# Editing an antibody Fv against the 8.4 kDa Cro protein

The starting design is an antibody Fv whose two chains sit against helices and loops of the 8.4 kDa Cro protein. All structures and binding outcomes here come from computation, not measurement.

Target: MTSIAPPLPDASATTIEALIQDCGGVSVVARALKLSRQSVWEWLERGRLPWSELDGRTQYAPVLAGMQRELSLSVDDIRRIGLTI

Starting design: VH: EVQLQESGPSLVKPSQTLSLTCSVTGDSVSRGYWSWIRKFPGNKLEYMGYISSSGYAAYHPSLKSRISITRDTSKNQHYLQLSSVTTEDTATYYCANQPFEYWGEGTLVTVSA VL: DIVLTQSPATLSVTPGDSVSLSCRASQSVYDDLHWYQQKSHESPRLLIKYANQRLSGIPSRFSGSGSGTDFTLSINSVETEDFGMYFCQQVYFWPYTFGGGTKLEIK

In silico complex, binder last:
């Protein structure tokens, strides 16, 4: 009987949940960005970064890009998570 | 109130796949995060992994090559599969929600020839 | 992985005693630490979340304190129903890990 393993992460299909988990989880990300855990949970619920990141008022994506453990998404890729292109 | 219940075989032979079901009432598995934890003989607890509201699953690195956590939202269940088991996988298996407020009763699984 | 070291491994007390259980993390987990009780033949029961937030329905004799690497679960005036295992868990950095437990037993 063969093992059922999850699919390998696909950068084009990466979710905000997969990114945040690859960065170490909600709490470590919240600490790195000086945000509440609830703020990061809201991103997971919506499936995207906040509009402040998309319009340039915040720079969360560069921090997240540096926190990736196995993924290698670019800053632009991270900003596009959850957006229909 | 949320209730969780594990079900599955209590005896599994080495090299086989351990398959467990967690049945959830009082909440939907399509929301939140649903986890598997096991307790070895000697009272050591291991957080095995979870499945999220979007269907994303995360696994303990030591198990990543042989674990799968899935769900069926129409049955309101989530599942654990652990392949290539050995006697070291003998443990009581629990399902729980995050933030770990509700736990199932646990089911003892013995891996023995 | 973040290692949580609980001490003592066993704590023998008489009902009415006040006790403190220690959990020490190998690196800072800030306040992302939970405490559980597990009695014989039962599932774990969450007592304290995020270092010091007692869950609804948990008796006020239980309290949590600490942050960073050093955490304490205090039980003021232990009751006979309190005997069992106590585990800490960090939820700061994946993978989440548990301490080895402290057994609270009757003297």

Binder residues carry H: (heavy) or L: (light), and target residues have no prefix. Numbering runs sequentially along each chain rather than following an antibody scheme.

The heavy chain surrounds E17, A18 and Q21, while framework residue H:K64 pairs with E70. The light chain meets S27, V28, R31 and R37 and reaches the loop residues G24 and R69. Each candidate is built on and compared with the baseline, the best design so far.

## H:S53N

H:S53, in CDR-H2, only grazes E17. Introduced into the baseline, H:S53N produces a predicted loss in binding.

Asparagine stays just as peripheral, but H:Y33 and H:S52 lose their hydrogen bonds to E17, and L:Y92 loses its backbone bond to V28. The larger side chain may disturb how the binder sits.

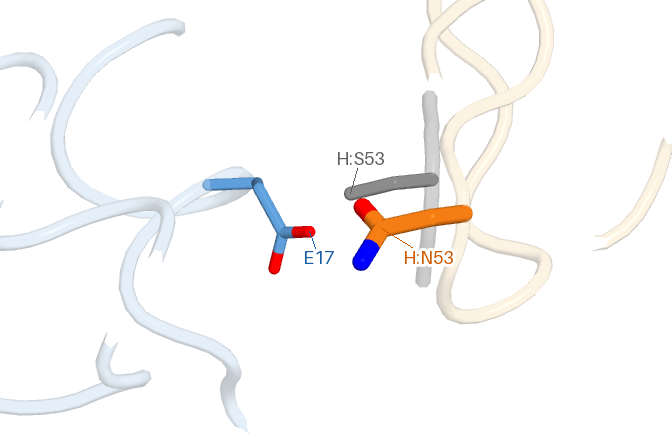
H:S53N beside E17, with the old side chain in gray, the new one in orange and target residues in blue. Throughout, dashed lines are the polar contacts of just the one model drawn; the discussion ignores those that don't recur across predictions.

## L:Y92F

L:Y92, in CDR-L3, rests against S27 and V28 and shares a backbone hydrogen bond with V28. L:Y92F gives an improved predicted affinity and is carried forward.

Phenylalanine keeps these contacts and adds R31, while L:W94 gains packing against G24. Without a hydroxyl, the ring may settle more closely against the helix.

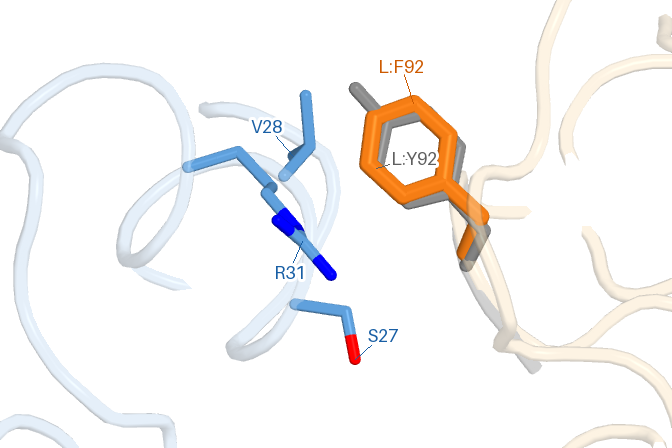
L:Y92F with S27, V28 and R31.

## L:Y50I

L:Y50, in CDR-L2, lies against R37. In this binder, L:Y50I is a large setback for predicted binding.

The candidate cannot be placed reliably on the target. A short, branched isoleucine probably lacks the reach to cover the arginine.

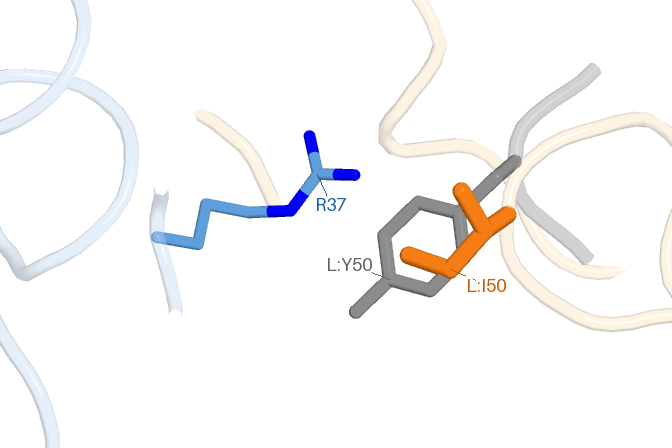
L:Y50I near R37.

## H:S54D

H:S54, in CDR-H2, hydrogen-bonds to E17. H:S54D produces a large loss in predicted binding.

No dependable binding arrangement emerges. Aspartate replaces a hydrogen-bond donor with a negative charge, which the glutamate likely repels.

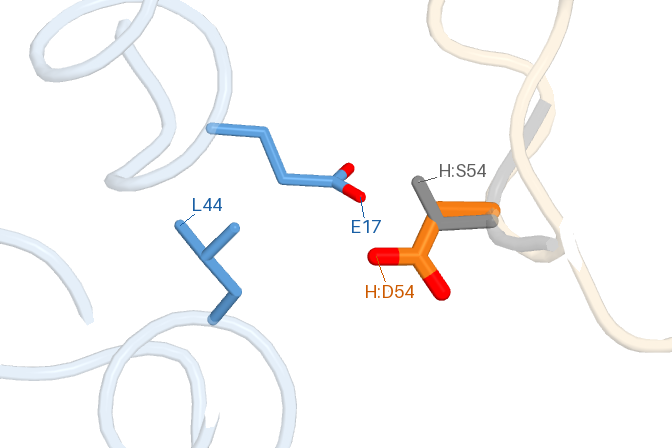
H:S54D near E17 and L44, with the variant laid onto the earlier design's pose.

## H:Y56H

H:Y56, in CDR-H2, spans E17, A18 and Q21 on a target helix. With H:Y56H, predicted affinity is severely compromised.

The model leaves the binder's placement uncertain. Histidine's smaller, more polar ring may cover this patch poorly.

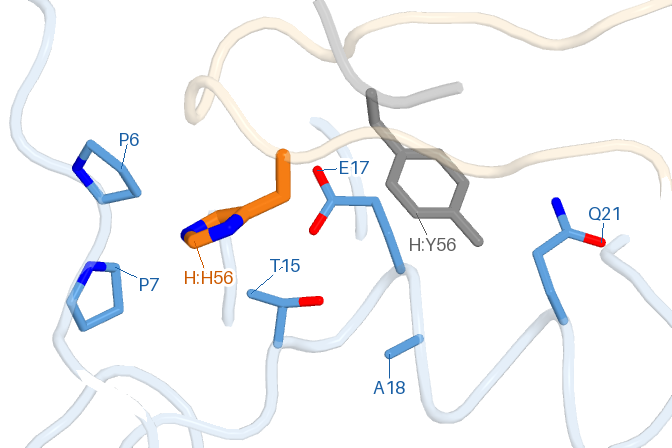
H:Y56H with target residues including E17, A18 and Q21.

## H:Y33Q

H:Y33, in CDR-H1, hydrogen-bonds to E17 and, in the baseline, leans on W41. H:Y33Q is a major setback for modelled binding.

Glutamine keeps neither contact and just brushes L44. L:F92 also loses its backbone bond to V28 and its contact with R31, and L:F93 no longer packs against R69. Glutamine seems too short to link E17 and W41, with effects that spread to the light chain.

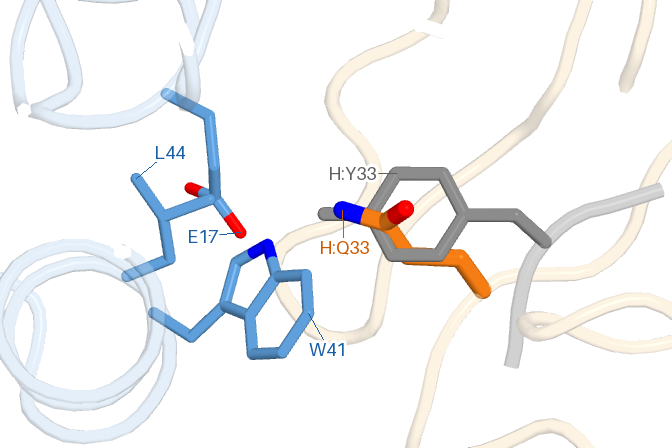
H:Y33Q with E17, W41 and L44.

## H:Y56F

The tyrosine at H:56 lies across E17, A18 and Q21. H:Y56F produces a predicted gain in binding and joins L:Y92F in the baseline.

Phenylalanine touches the same residues, so the contacts alone do not explain the gain. Taken with the histidine result, it suggests that the site prefers a six-membered, less polar ring.

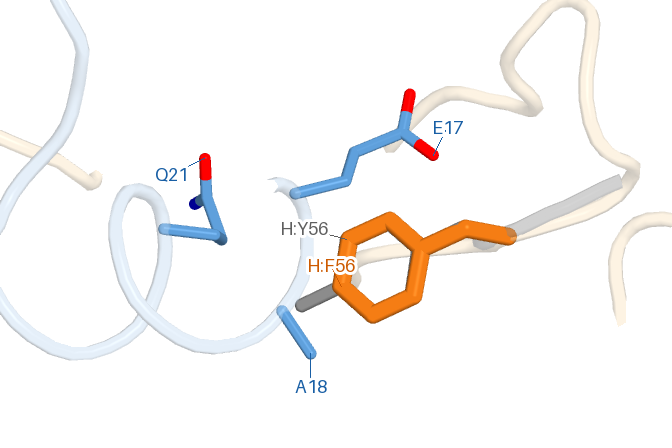
H:Y56F with E17, A18 and Q21, the old binder laid onto the new pose.

## L:F93N

L:F93, in CDR-L3, contacts G24, V28 and R69. L:F93N gives a better predicted affinity and enters the baseline.

Asparagine gives up G24, stays against V28 and hydrogen-bonds to R69. Its amide oxygen can accept a bond from arginine, which plausibly suits this loop better than a nonpolar ring does.

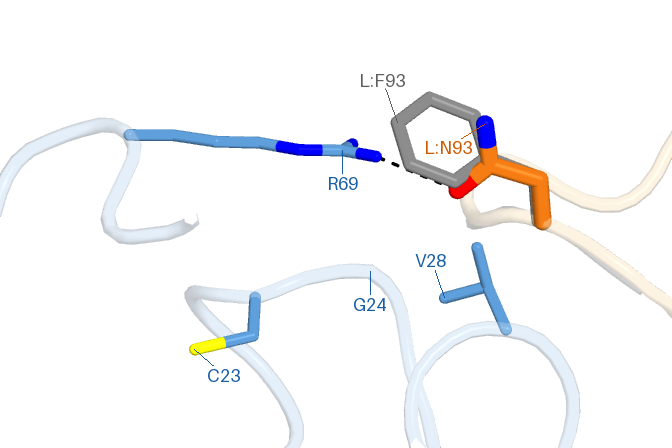
L:F93N with C23, G24, V28 and R69.

## L:Y50R

The ring of L:Y50 sits against R37. L:Y50R is a neutral change for predicted binding and is not kept.

Arginine preserves the packing but brings a positive charge close to R37. Unlike isoleucine, it is long and ends in a flat group, so stacking may offset the repulsion.

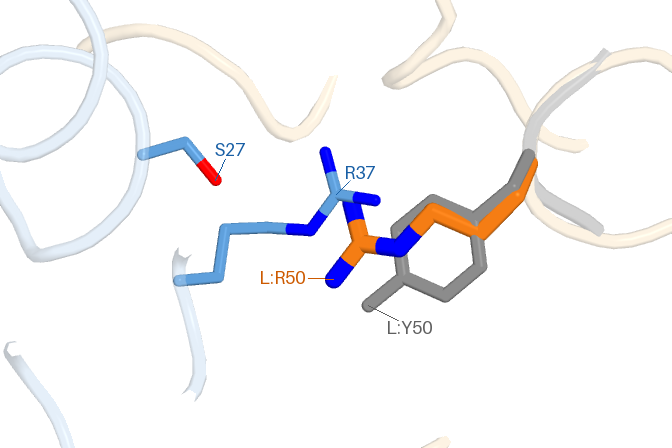
L:Y50R with S27 and R37.

## H:Y50F

H:Y50, in CDR-H2, both packs against Q21 and hydrogen-bonds to it. H:Y50F produces no net change in predicted binding, so tyrosine stays.

The ring contact survives without the hydrogen bond. That bond may be worth little more than the bonds to water it replaces.

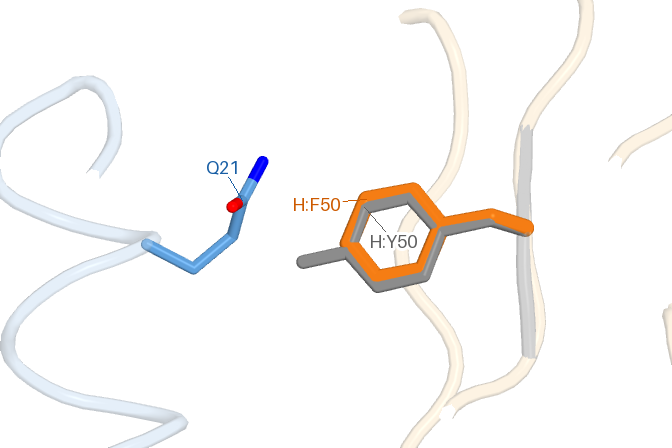
H:Y50F beside Q21, the old binder laid onto the new pose.

## L:V91L

L:V91, in CDR-L3, has only marginal contact with S27 in the baseline. With L:V91L, predicted affinity is conserved, and the baseline is unchanged.

Leucine is equally remote, which probably explains the small effect. L:D32 loses its salt bridge to R37, though with no evident net cost.

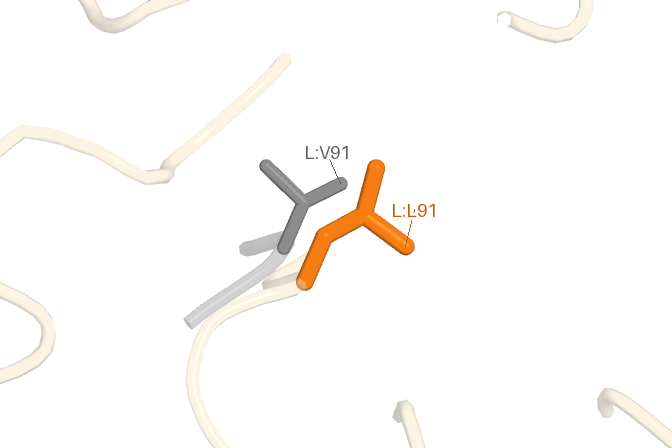
L:V91L, with no target residue close enough to be drawn.

## H:Y33R

H:Y33 links E17, through a hydrogen bond, with W41, through packing. H:Y33R is neutral for modelled binding and is not adopted.

Arginine forms a salt bridge with E17 and still lies against W41. It appears to have the reach for both roles, which glutamine lacks.

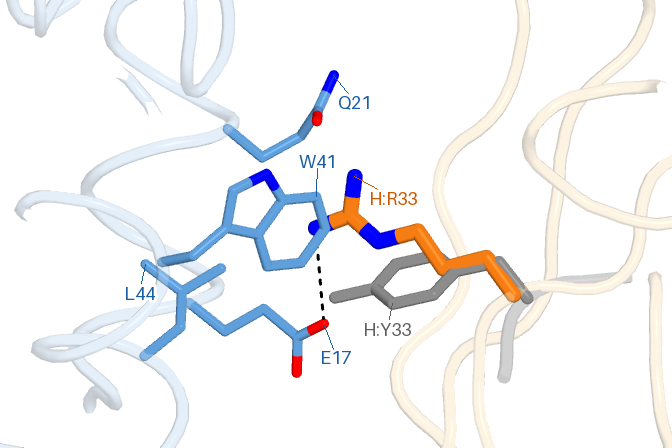
H:Y33R with E17, Q21, W41 and L44.

## L:Y30H

L:Y30, in CDR-L1, rests on R31. L:Y30H produces essentially no change in predicted binding, and the baseline keeps tyrosine.

Histidine maintains the contact, suggesting that a smaller ring is enough here.

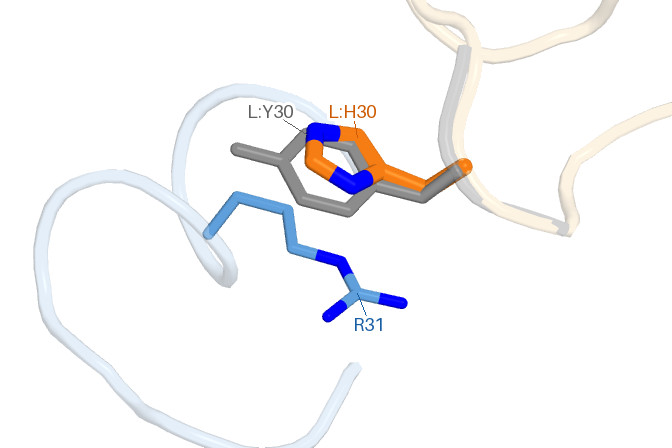
L:Y30H beside R31.

## H:A58L

H:A58, in CDR-H2, sits against Q21. H:A58L gives a sharply reduced predicted affinity.

The complex can no longer be modelled with confidence. H:Y50, H:F56 and L:W94 already crowd around Q21, probably leaving no room for leucine.

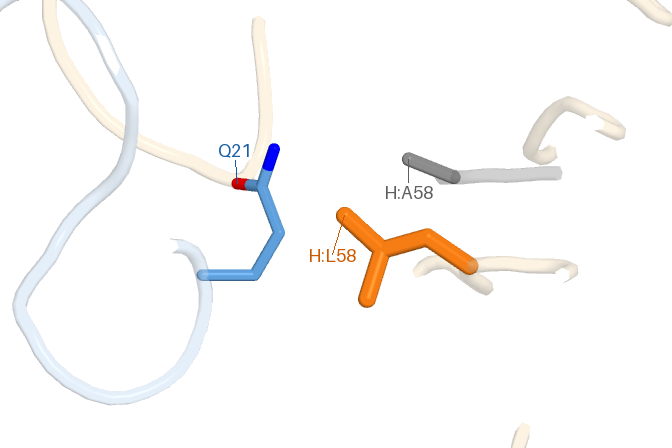
H:A58L near Q21.

## L:D32Q

L:D32, in CDR-L1, hydrogen-bonds to S27 and forms a salt bridge with R37. L:D32Q is a large setback for predicted binding.

The candidate finds no reliable position on the target. Glutamine is longer and uncharged, so both fit and attraction may suffer. Since L:V91L tolerates losing the salt bridge, that bond alone is unlikely to be the explanation.

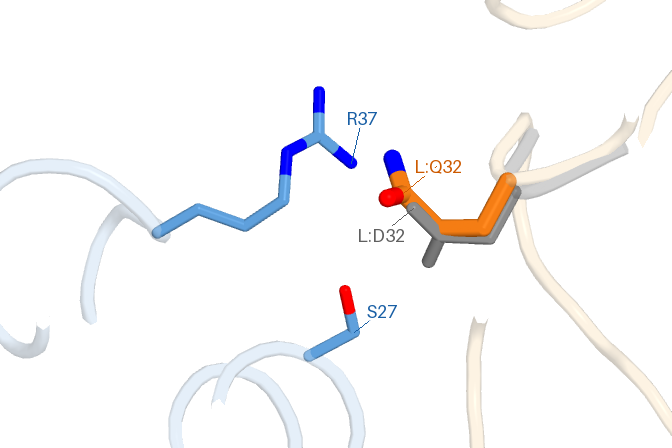
L:D32Q near S27 and R37, with the variant laid onto the earlier design's pose.

## L:D32L

The aspartate at L:32 engages both S27 and R37. L:D32L produces a large predicted loss in binding.

The binding geometry is again uncertain. Leucine offers neither charge nor hydrogen bonding, and the two substitutions together point to a need for a short, acidic side chain.

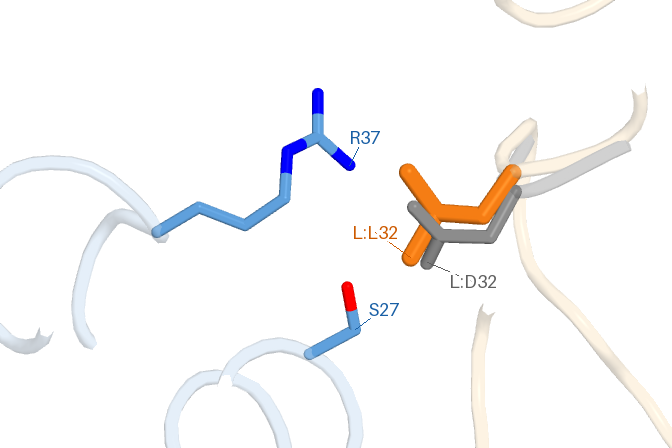
L:D32L near S27 and R37, with the variant laid onto the earlier design's pose.

## The final design

The best design carries L:Y92F + H:Y56F + L:F93N. Its interface is modelled confidently, and its predicted binding is far better than that of the start.

Final design: VH: EVQLQESGPSLVKPSQTLSLTCSVTGDSVSRGYWSWIRKFPGNKLEYMGYISSSGFAAYHPSLKSRISITRDTSKNQHYLQLSSVTTEDTATYYCANQPFEYWGEGTLVTVSA VL: DIVLTQSPATLSVTPGDSVSLSCRASQSVYDDLHWYQQKSHESPRLLIKYANQRLSGIPSRFSGSGSGTDFTLSINSVETEDFGMYFCQQVFNWPYTFGGGTKLEIK

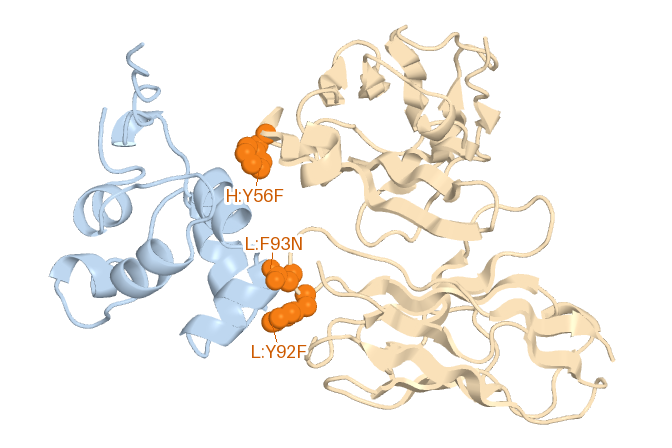
The final complex, with the target in pale blue, the binder in pale orange and the side chains that differ from the start as orange spheres.

## What this target wants

Around E17, the predictions favor hydrogen-bond donors: serines at H:52 and H:54, and a tyrosine or arginine at H:33 that also reaches W41. Along the same helix they favor phenylalanine at H:56, a small residue at H:58 and a ring at H:50, with or without its hydroxyl.

On the light chain, they favor aspartate at L:32 facing S27 and R37, phenylalanine at L:92 against S27, V28 and R31, and asparagine at L:93 bonding to R69. Tyrosine or arginine suits L:50, and tyrosine or histidine suits L:30. The salt bridges of L:D31 and H:K64 and the backbone bonds of L:W94 persist in the final model, but no candidate edits those residues.

The predictions argue against negative charge beside E17, extra bulk at H:53 or H:58, histidine at H:56, shorter side chains at H:33 or L:50, and uncharged replacements for L:D32.